# A nanobody interface with a DUF6917 protein

## The starting complex

The starting design is a 125-residue nanobody that lays its CDR3 loop across a short helix and the neighboring strands of its target, a DUF6917 domain-containing protein from Actinomycetes.

Target sequence, possibly one domain of the protein: MTSSFSLPAAPPSLDSGLHENGAKRAVRGTLVKVLLHERTDRGMVLEPFAARCVRRGEVHELLTTDRWTDVPGARVDRVGFLGFVELDLGGVVDRGDTVLIGGEPVGTVLGFDGCHLPNHYNIVIHSPRLLSGWSLALAPETPVVFAPAG

Starting nanobody: DVQLVESGGGLVQPGGSLRLSCAASGRTSSINIMGWFRQAPGKEREFVVAIFEDGSTHDAVSLEGRFTISRDNAKNTVYLQINSLRPEDTAVYYCASLRRRGGVLFLFPENVDYWGQGTLVTVSS

Here is the predicted structure of the unmutated complex.
């Protein structure tokens, strides 16, 4: 949805399948460190929460998986590492947000892993392929956007 | 339109070396990044190495530095030097042209602008 968002005629119901979330500001950041590797045995666990509030200046890790799941607490083993993003404009990152790197969509937010807390979160991105900073030839200072799902 | 023509494939023994060439013709001013992919029997086509317009290179770490790309701009030709060949290097090698989108380069077959026809490299004793 690039140009408009219409309110439903009635509030969404639990059984309607309508999108729960209204409009929000996109979260923006800048890659500050690139990671190059992949793992098939990472052993991450997705947190049950589908959203994370983030503030300007926070630094979080980005990684991809080619295995989609909506099961809370699901294990994620196959990962490609993109790097670390410093947030320039905070907000709410939701499961389903489109992740744009250098203006190009690379995947959608799948969820979050907190194994490195309190240092940072891992923001887990679903993509049809494992993507790493190597496979995308990423460089520091590349812009990152977490855009609301259309 | 751009045409890429590979040459130099053949049968080699393990431990040997081979040099592949890829000559570009047509609207070559639109080619910024050249590289090589390969496809082993029964496998997906995979990235090997690329050379950028500034001469810098980006190669697969798993190849342990055995694959070296170079370019002769006067001839619009890129080369792939393959050393210390192993049986698992047996594949059809494809020349490819690539383009950055928004500062990002996707090193996957579906993101290649132009392909060559491929040249077969067979490594066997």

Residues are numbered sequentially along each chain, without an antibody numbering scheme. The target's helix includes Trp134, Ser135 and Leu136. CDR3 hydrogen-bonds to its backbone and extends to the target's strand residues Ile101, Glu104 and Val106. The nanobody's CDR2 and framework gather around target Trp134, while its Glu44 and Glu110 form salt bridges with target Arg129 in a nearby loop.

All structures and effects here are computed, and none is confirmed by experiment. Each round mutates the best design so far, called the template, and is compared with it. Mutations always refer to the nanobody.

## CDR3 along the helix

Round 1 tests L107T and gives a large predicted loss. The nanobody's Leu107 rests against target Ser135, and their backbones share a hydrogen bond. Threonine could still make that bond, but it is shorter and brings a hydroxyl that is costly to bury without a partner. The variant has no reliable binding pose, so this polarity penalty is only an inference.

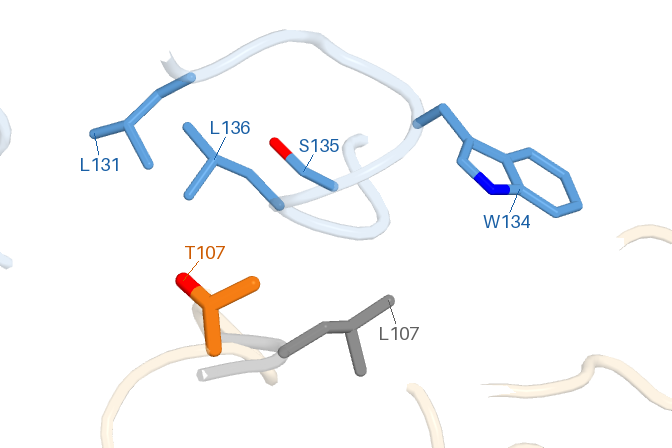
L107T near target Trp134, Ser135 and Leu136, with the old side chain in gray, the new one in orange and target residues in blue. Throughout, dashed lines are the polar contacts of just the one model drawn; some don't hold up in repeat predictions, and the text doesn't count them.

In round 2, F108L scores far below the template. The ring of nanobody Phe108 lies against Arg129, Leu131 and Ser135 of the target. Leucine is also hydrophobic, yet the complex can no longer be modelled with confidence. The broad, flat shape of the ring probably matters as well as its nonpolar character.

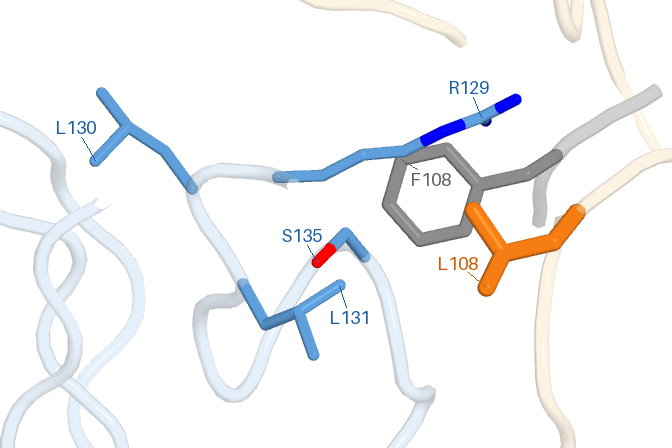
F108L beside target Arg129, Leu131 and Ser135.

L105N, in round 3, is predicted to impair binding severely. Nanobody Leu105 makes a backbone hydrogen bond with target Leu136 and touches the methyl group of target Ala137. Asparagine is similar in size but polar, which likely makes it a poor neighbor for this surface. Its placement at the interface is uncertain.

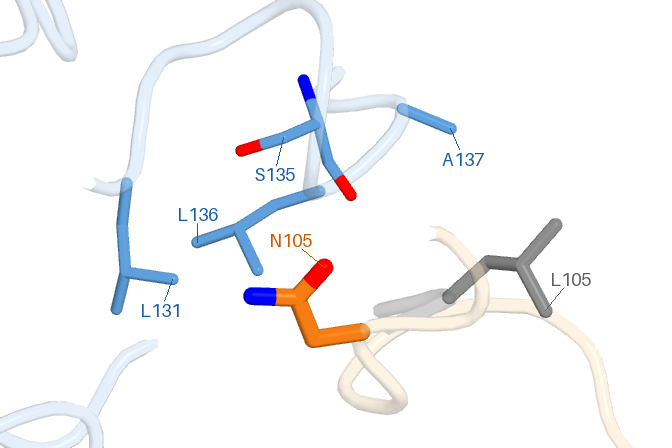
L105N laid onto the earlier design's pose, near target Leu136 and Ala137.

## The flanks of CDR3

Round 4 introduces G102H, with a large predicted loss. The nanobody's Gly102 only grazes the target's Gly102 and Glu104, so there is little contact to lose, but the variant finds no dependable pose. Glycine permits backbone angles that other residues resist, and the loop may need that freedom here.

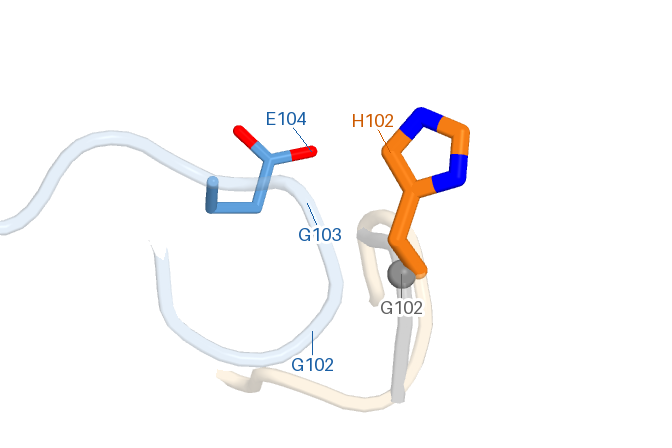
G102H near the target's Gly102, Gly103 and Glu104.

The mutation in round 5, P109G, also scores far below the template. Nanobody Pro109 merely brushes target Arg129, and the variant's pose is unreliable, so contacts do not explain the result. Proline restricts the backbone whereas glycine loosens it. The ring may help hold the nanobody's adjacent Phe108 and Glu110 in position.

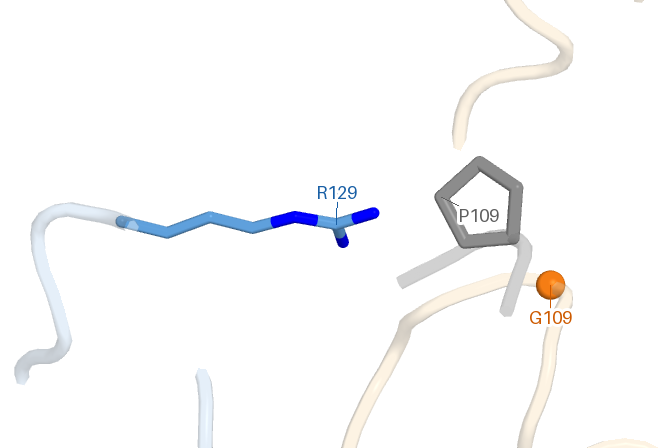
P109G beside target Arg129.

## Around Trp134, Ser135 and Arg129 of the target

Round 6 tries L107D, which is predicted to weaken binding greatly. Aspartate puts a negative charge where leucine covers target Ser135, and no trustworthy complex emerges. A carboxylate is harder still to strip of water than threonine's hydroxyl, so both results suggest that this position suits a nonpolar side chain.

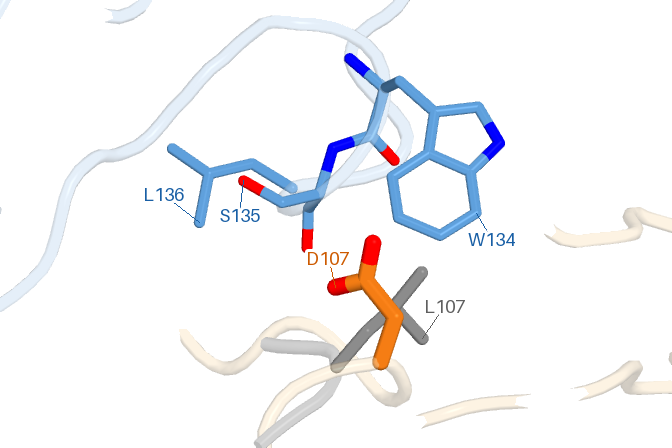
L107D laid onto the earlier design's pose, near target Trp134, Ser135 and Leu136.

With F108R in round 7 comes another large predicted loss. Arginine replaces the phenyl ring with a flexible, positively charged chain, and the binding pose becomes doubtful. It would plausibly cover target Leu131 less well and could be repelled by target Arg129.

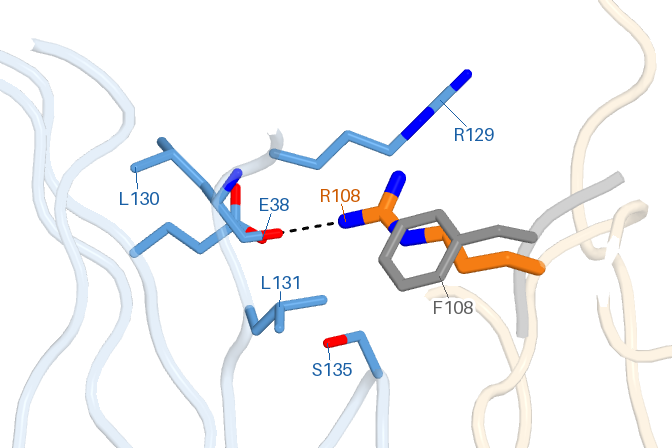
F108R with target Glu38, Arg129, Leu131 and Ser135.

Round 8 moves to CDR2 with H58N, which scores far below the template. Nanobody His58 hydrogen-bonds to target Trp134, including its backbone, and presses against both that residue and target Ala137. Asparagine can mimic some of histidine's hydrogen bonding but has less reach and no ring. Those differences may account for the loss, although the variant cannot be placed reliably enough to check.

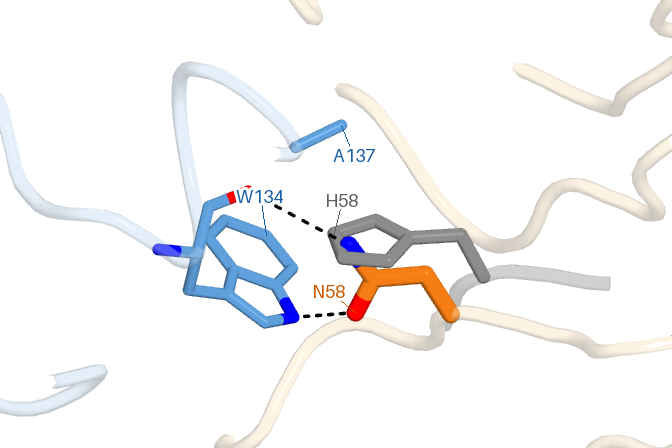
H58N beside target Trp134 and Ala137.

In round 9, E110Q is predicted to impair binding, though less heavily than the preceding mutations. Glutamine keeps nearly the shape of nanobody Glu110 but lacks the charge for its salt bridge with target Arg129. The pose is again uncertain, but so conservative a change points to the charge as the useful feature.

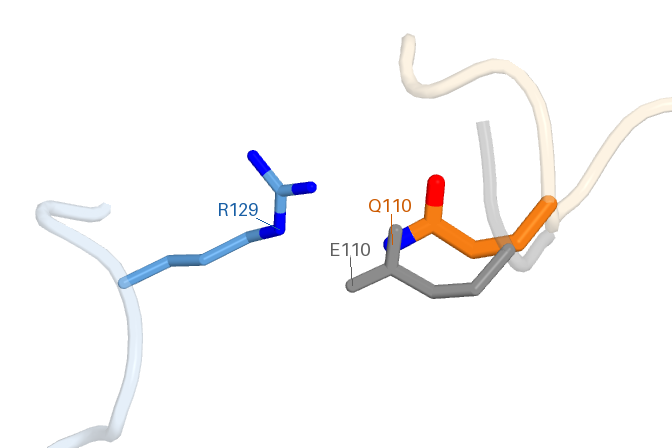
E110Q beside target Arg129.

## CDR3 toward the strands

Round 10 combines V104T + L107D + F108R and yields a large predicted loss, with no credible pose. Nanobody Val104 sits among the target's Ile101, Leu136 and Leu138, a hydrophobic patch where threonine would introduce a hydroxyl. However, L107D and F108R each score very poorly alone, so the round reveals little about V104T itself.

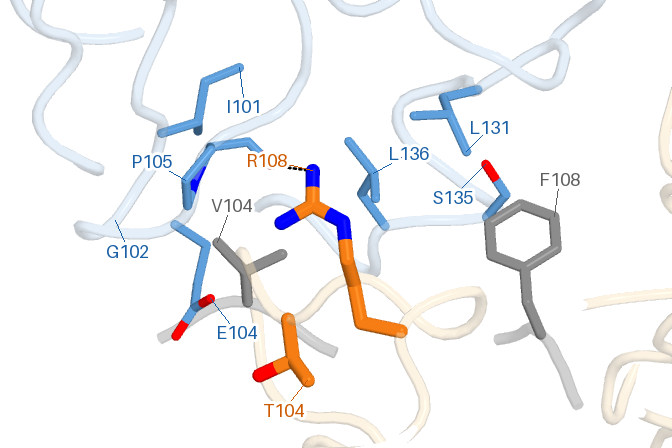
V104T and F108R with target residues including Ile101, Glu104, Leu131 and Leu136.

G102S, in round 11, scores far below the template. Serine adds only a small side chain at this lightly touching position, yet the modelled complex is as unreliable as with histidine. Bulk alone is therefore an unlikely explanation. The loop may require glycine's backbone geometry, or may have no room for any side chain.

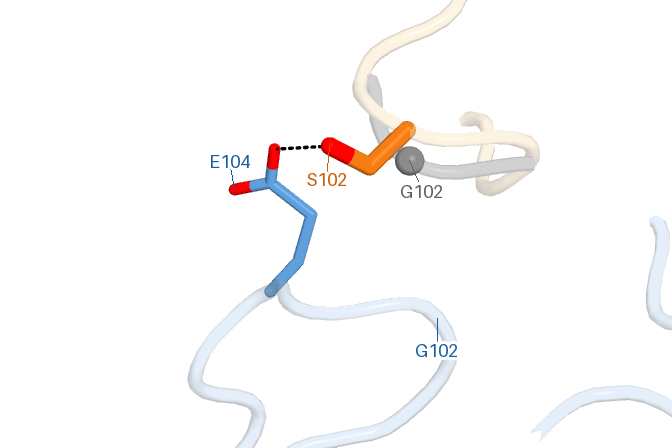
G102S near the target's Gly102 and Glu104.

For round 12 the mutations are R101N + G102N + F106M, and the predicted loss is large. In the template, nanobody Arg101 leans on target Glu104, while nanobody Phe106 covers the target's Glu104, Val106 and Leu136. The variant gives up a positive charge and an aromatic ring, and its pose is unresolved. Replacing the glycine could be enough to explain this, so the other mutations cannot be judged separately. The starting design remains the template.

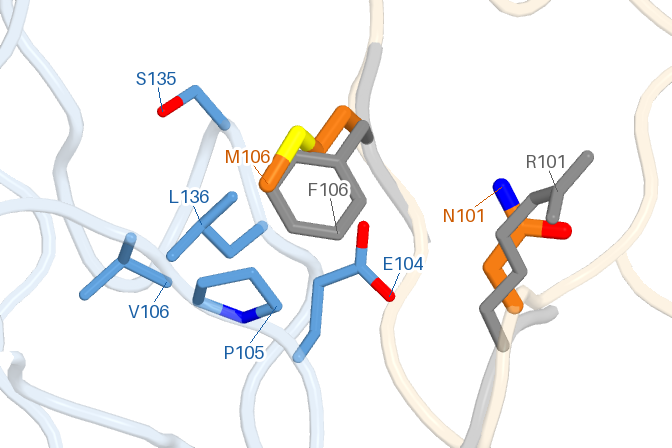
F106M and R101N near the target's Glu104, Val106 and Leu136.

## The center of the CDR3 contact

Round 13 tests L105I, a predicted gain. Like leucine, nanobody Ile105 makes the backbone hydrogen bond to target Leu136 and contacts target Ala137. Nearby, nanobody Val104 loses its contact with target Leu136, so the contacts offer no clear reason for the improvement. Unlike asparagine, isoleucine keeps the position hydrophobic, and its branching near the backbone may suit the local conformation. This variant becomes the template.

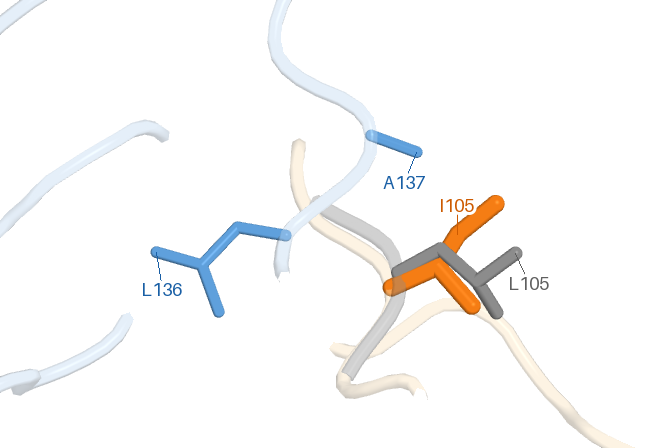
L105I beside target Leu136 and Ala137.

In round 14, F108Y scores far below the new template. Nanobody Tyr108 keeps the contacts with the target's Arg129, Leu131 and Ser135 and adds a hydrogen bond to the backbone of target Leu130. The contacts alone do not explain the loss. Accommodating the hydroxyl may cost more, in displaced water or shifted packing, than the bond returns. Together with leucine and arginine, tyrosine suggests a site closely matched to an unsubstituted phenyl ring.

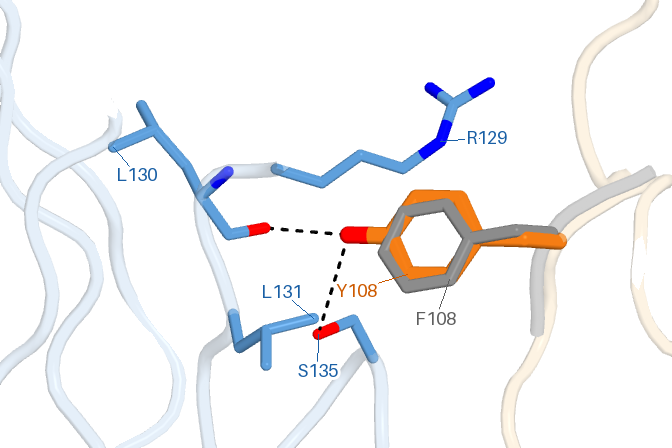
F108Y with target Arg129, Leu130, Leu131 and Ser135.

Round 15 makes the same substitution at another position, F106Y, and is predicted to improve binding. Nanobody Tyr106 still lies against the target's Glu104 and Leu136, trades contact with target Val106 for target Leu131, and gains a hydrogen bond to target Glu104. An acidic residue is a good partner for a tyrosine hydroxyl, which may be why the addition pays off here. The gain comes even though nanobody Glu44 loses its salt bridge to target Arg129. The template now carries L105I + F106Y.

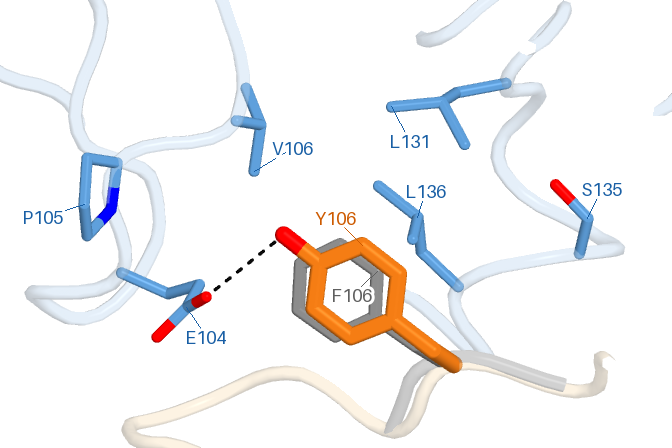
F106Y among the target's Glu104, Val106, Leu131 and Leu136.

The combination G103S + I105L + L107V, in round 16, scores above that template. Nanobody Ser103 keeps its predecessor's backbone hydrogen bond to target Gly102 and now also nestles against that residue. Position 105 returns to leucine, still bonded to the backbone of target Leu136. Nanobody Val107 preserves the packing and backbone bond with target Ser135 and adds contact with target Trp134, while nanobody Ala60 loses touch with that tryptophan.

No single mutation can be credited. Still, valine is almost the same shape as threonine, so its acceptance suggests that the loss in round 1 reflects polarity more than size, although the surrounding sequence differs. All three mutations pass into the template.

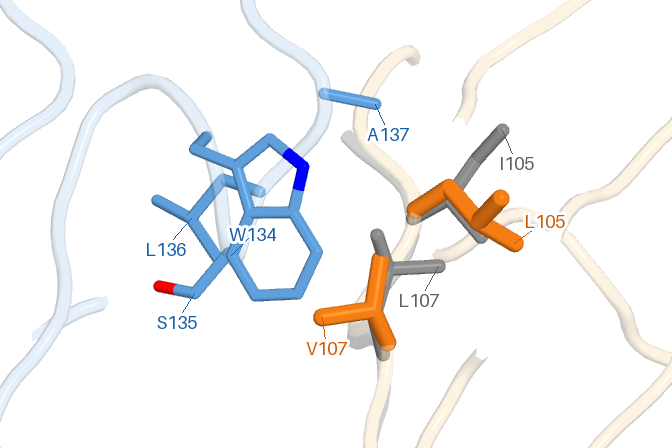
L107V and I105L along target Trp134, Ser135, Leu136 and Ala137.

Round 17 applies H58S + V107T + F108R and produces a large predicted loss. Serine removes the histidine ring from beside target Trp134, threonine puts a hydroxyl next to target Ser135, and arginine brings positive charge toward target Arg129. No reliable pose is found. Each mutation repeats or resembles an earlier unfavorable one, but their shares of the loss cannot be separated, and none is kept.

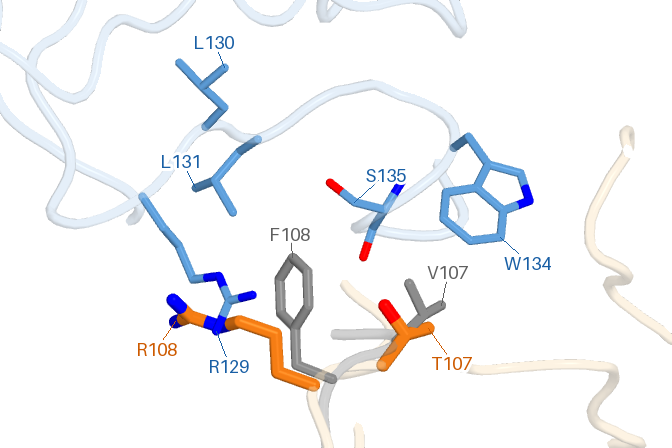
F108R and V107T laid onto the earlier design's pose, near target Arg129, Leu131, Trp134 and Ser135.

## The whole interface

The best design is the template from round 16. It differs from the start by G103S + F106Y + L107V, since position 105 has returned to leucine. It scores far above the starting nanobody, and its interface is predicted with confidence.

Final nanobody: DVQLVESGGGLVQPGGSLRLSCAASGRTSSINIMGWFRQAPGKEREFVVAIFEDGSTHDAVSLEGRFTISRDNAKNTVYLQINSLRPEDTAVYYCASLRRRGSVLYVFPENVDYWGQGTLVTVSS

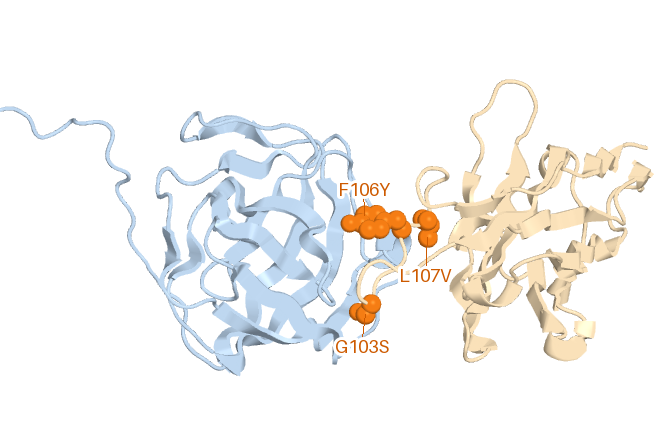
The final complex, with the target in pale blue, the nanobody in pale orange and side chains that differ from the start as orange spheres.

For this target, the predictions favor a CDR3 that forms backbone hydrogen bonds from nanobody positions 103, 105 and 107 to the target's Gly102, Leu136 and Ser135, respectively. The favored side chains are leucine or isoleucine at 105 and valine or leucine at 107, with serine at 103 supported only in combination. Nanobody Val104 covers target Ile101 and Leu138, though it is never tested alone.

The aromatic positions have distinct preferences. Nanobody position 106 favors tyrosine, which can hydrogen-bond to target Glu104, whereas 108 favors phenylalanine against target Arg129 and Leu131. On either side, the predictions support keeping nanobody His58 against target Trp134 and a negative charge at nanobody position 110 for target Arg129.

The changes to avoid in the nanobody, by these predictions, are polar side chains at 105 or 107, replacement of Phe108 even by close relatives, a smaller polar residue at 58, and loss of the charge at 110. Its Gly102 and Pro109 are also best retained, probably because they shape the loop that presents the contacting residues.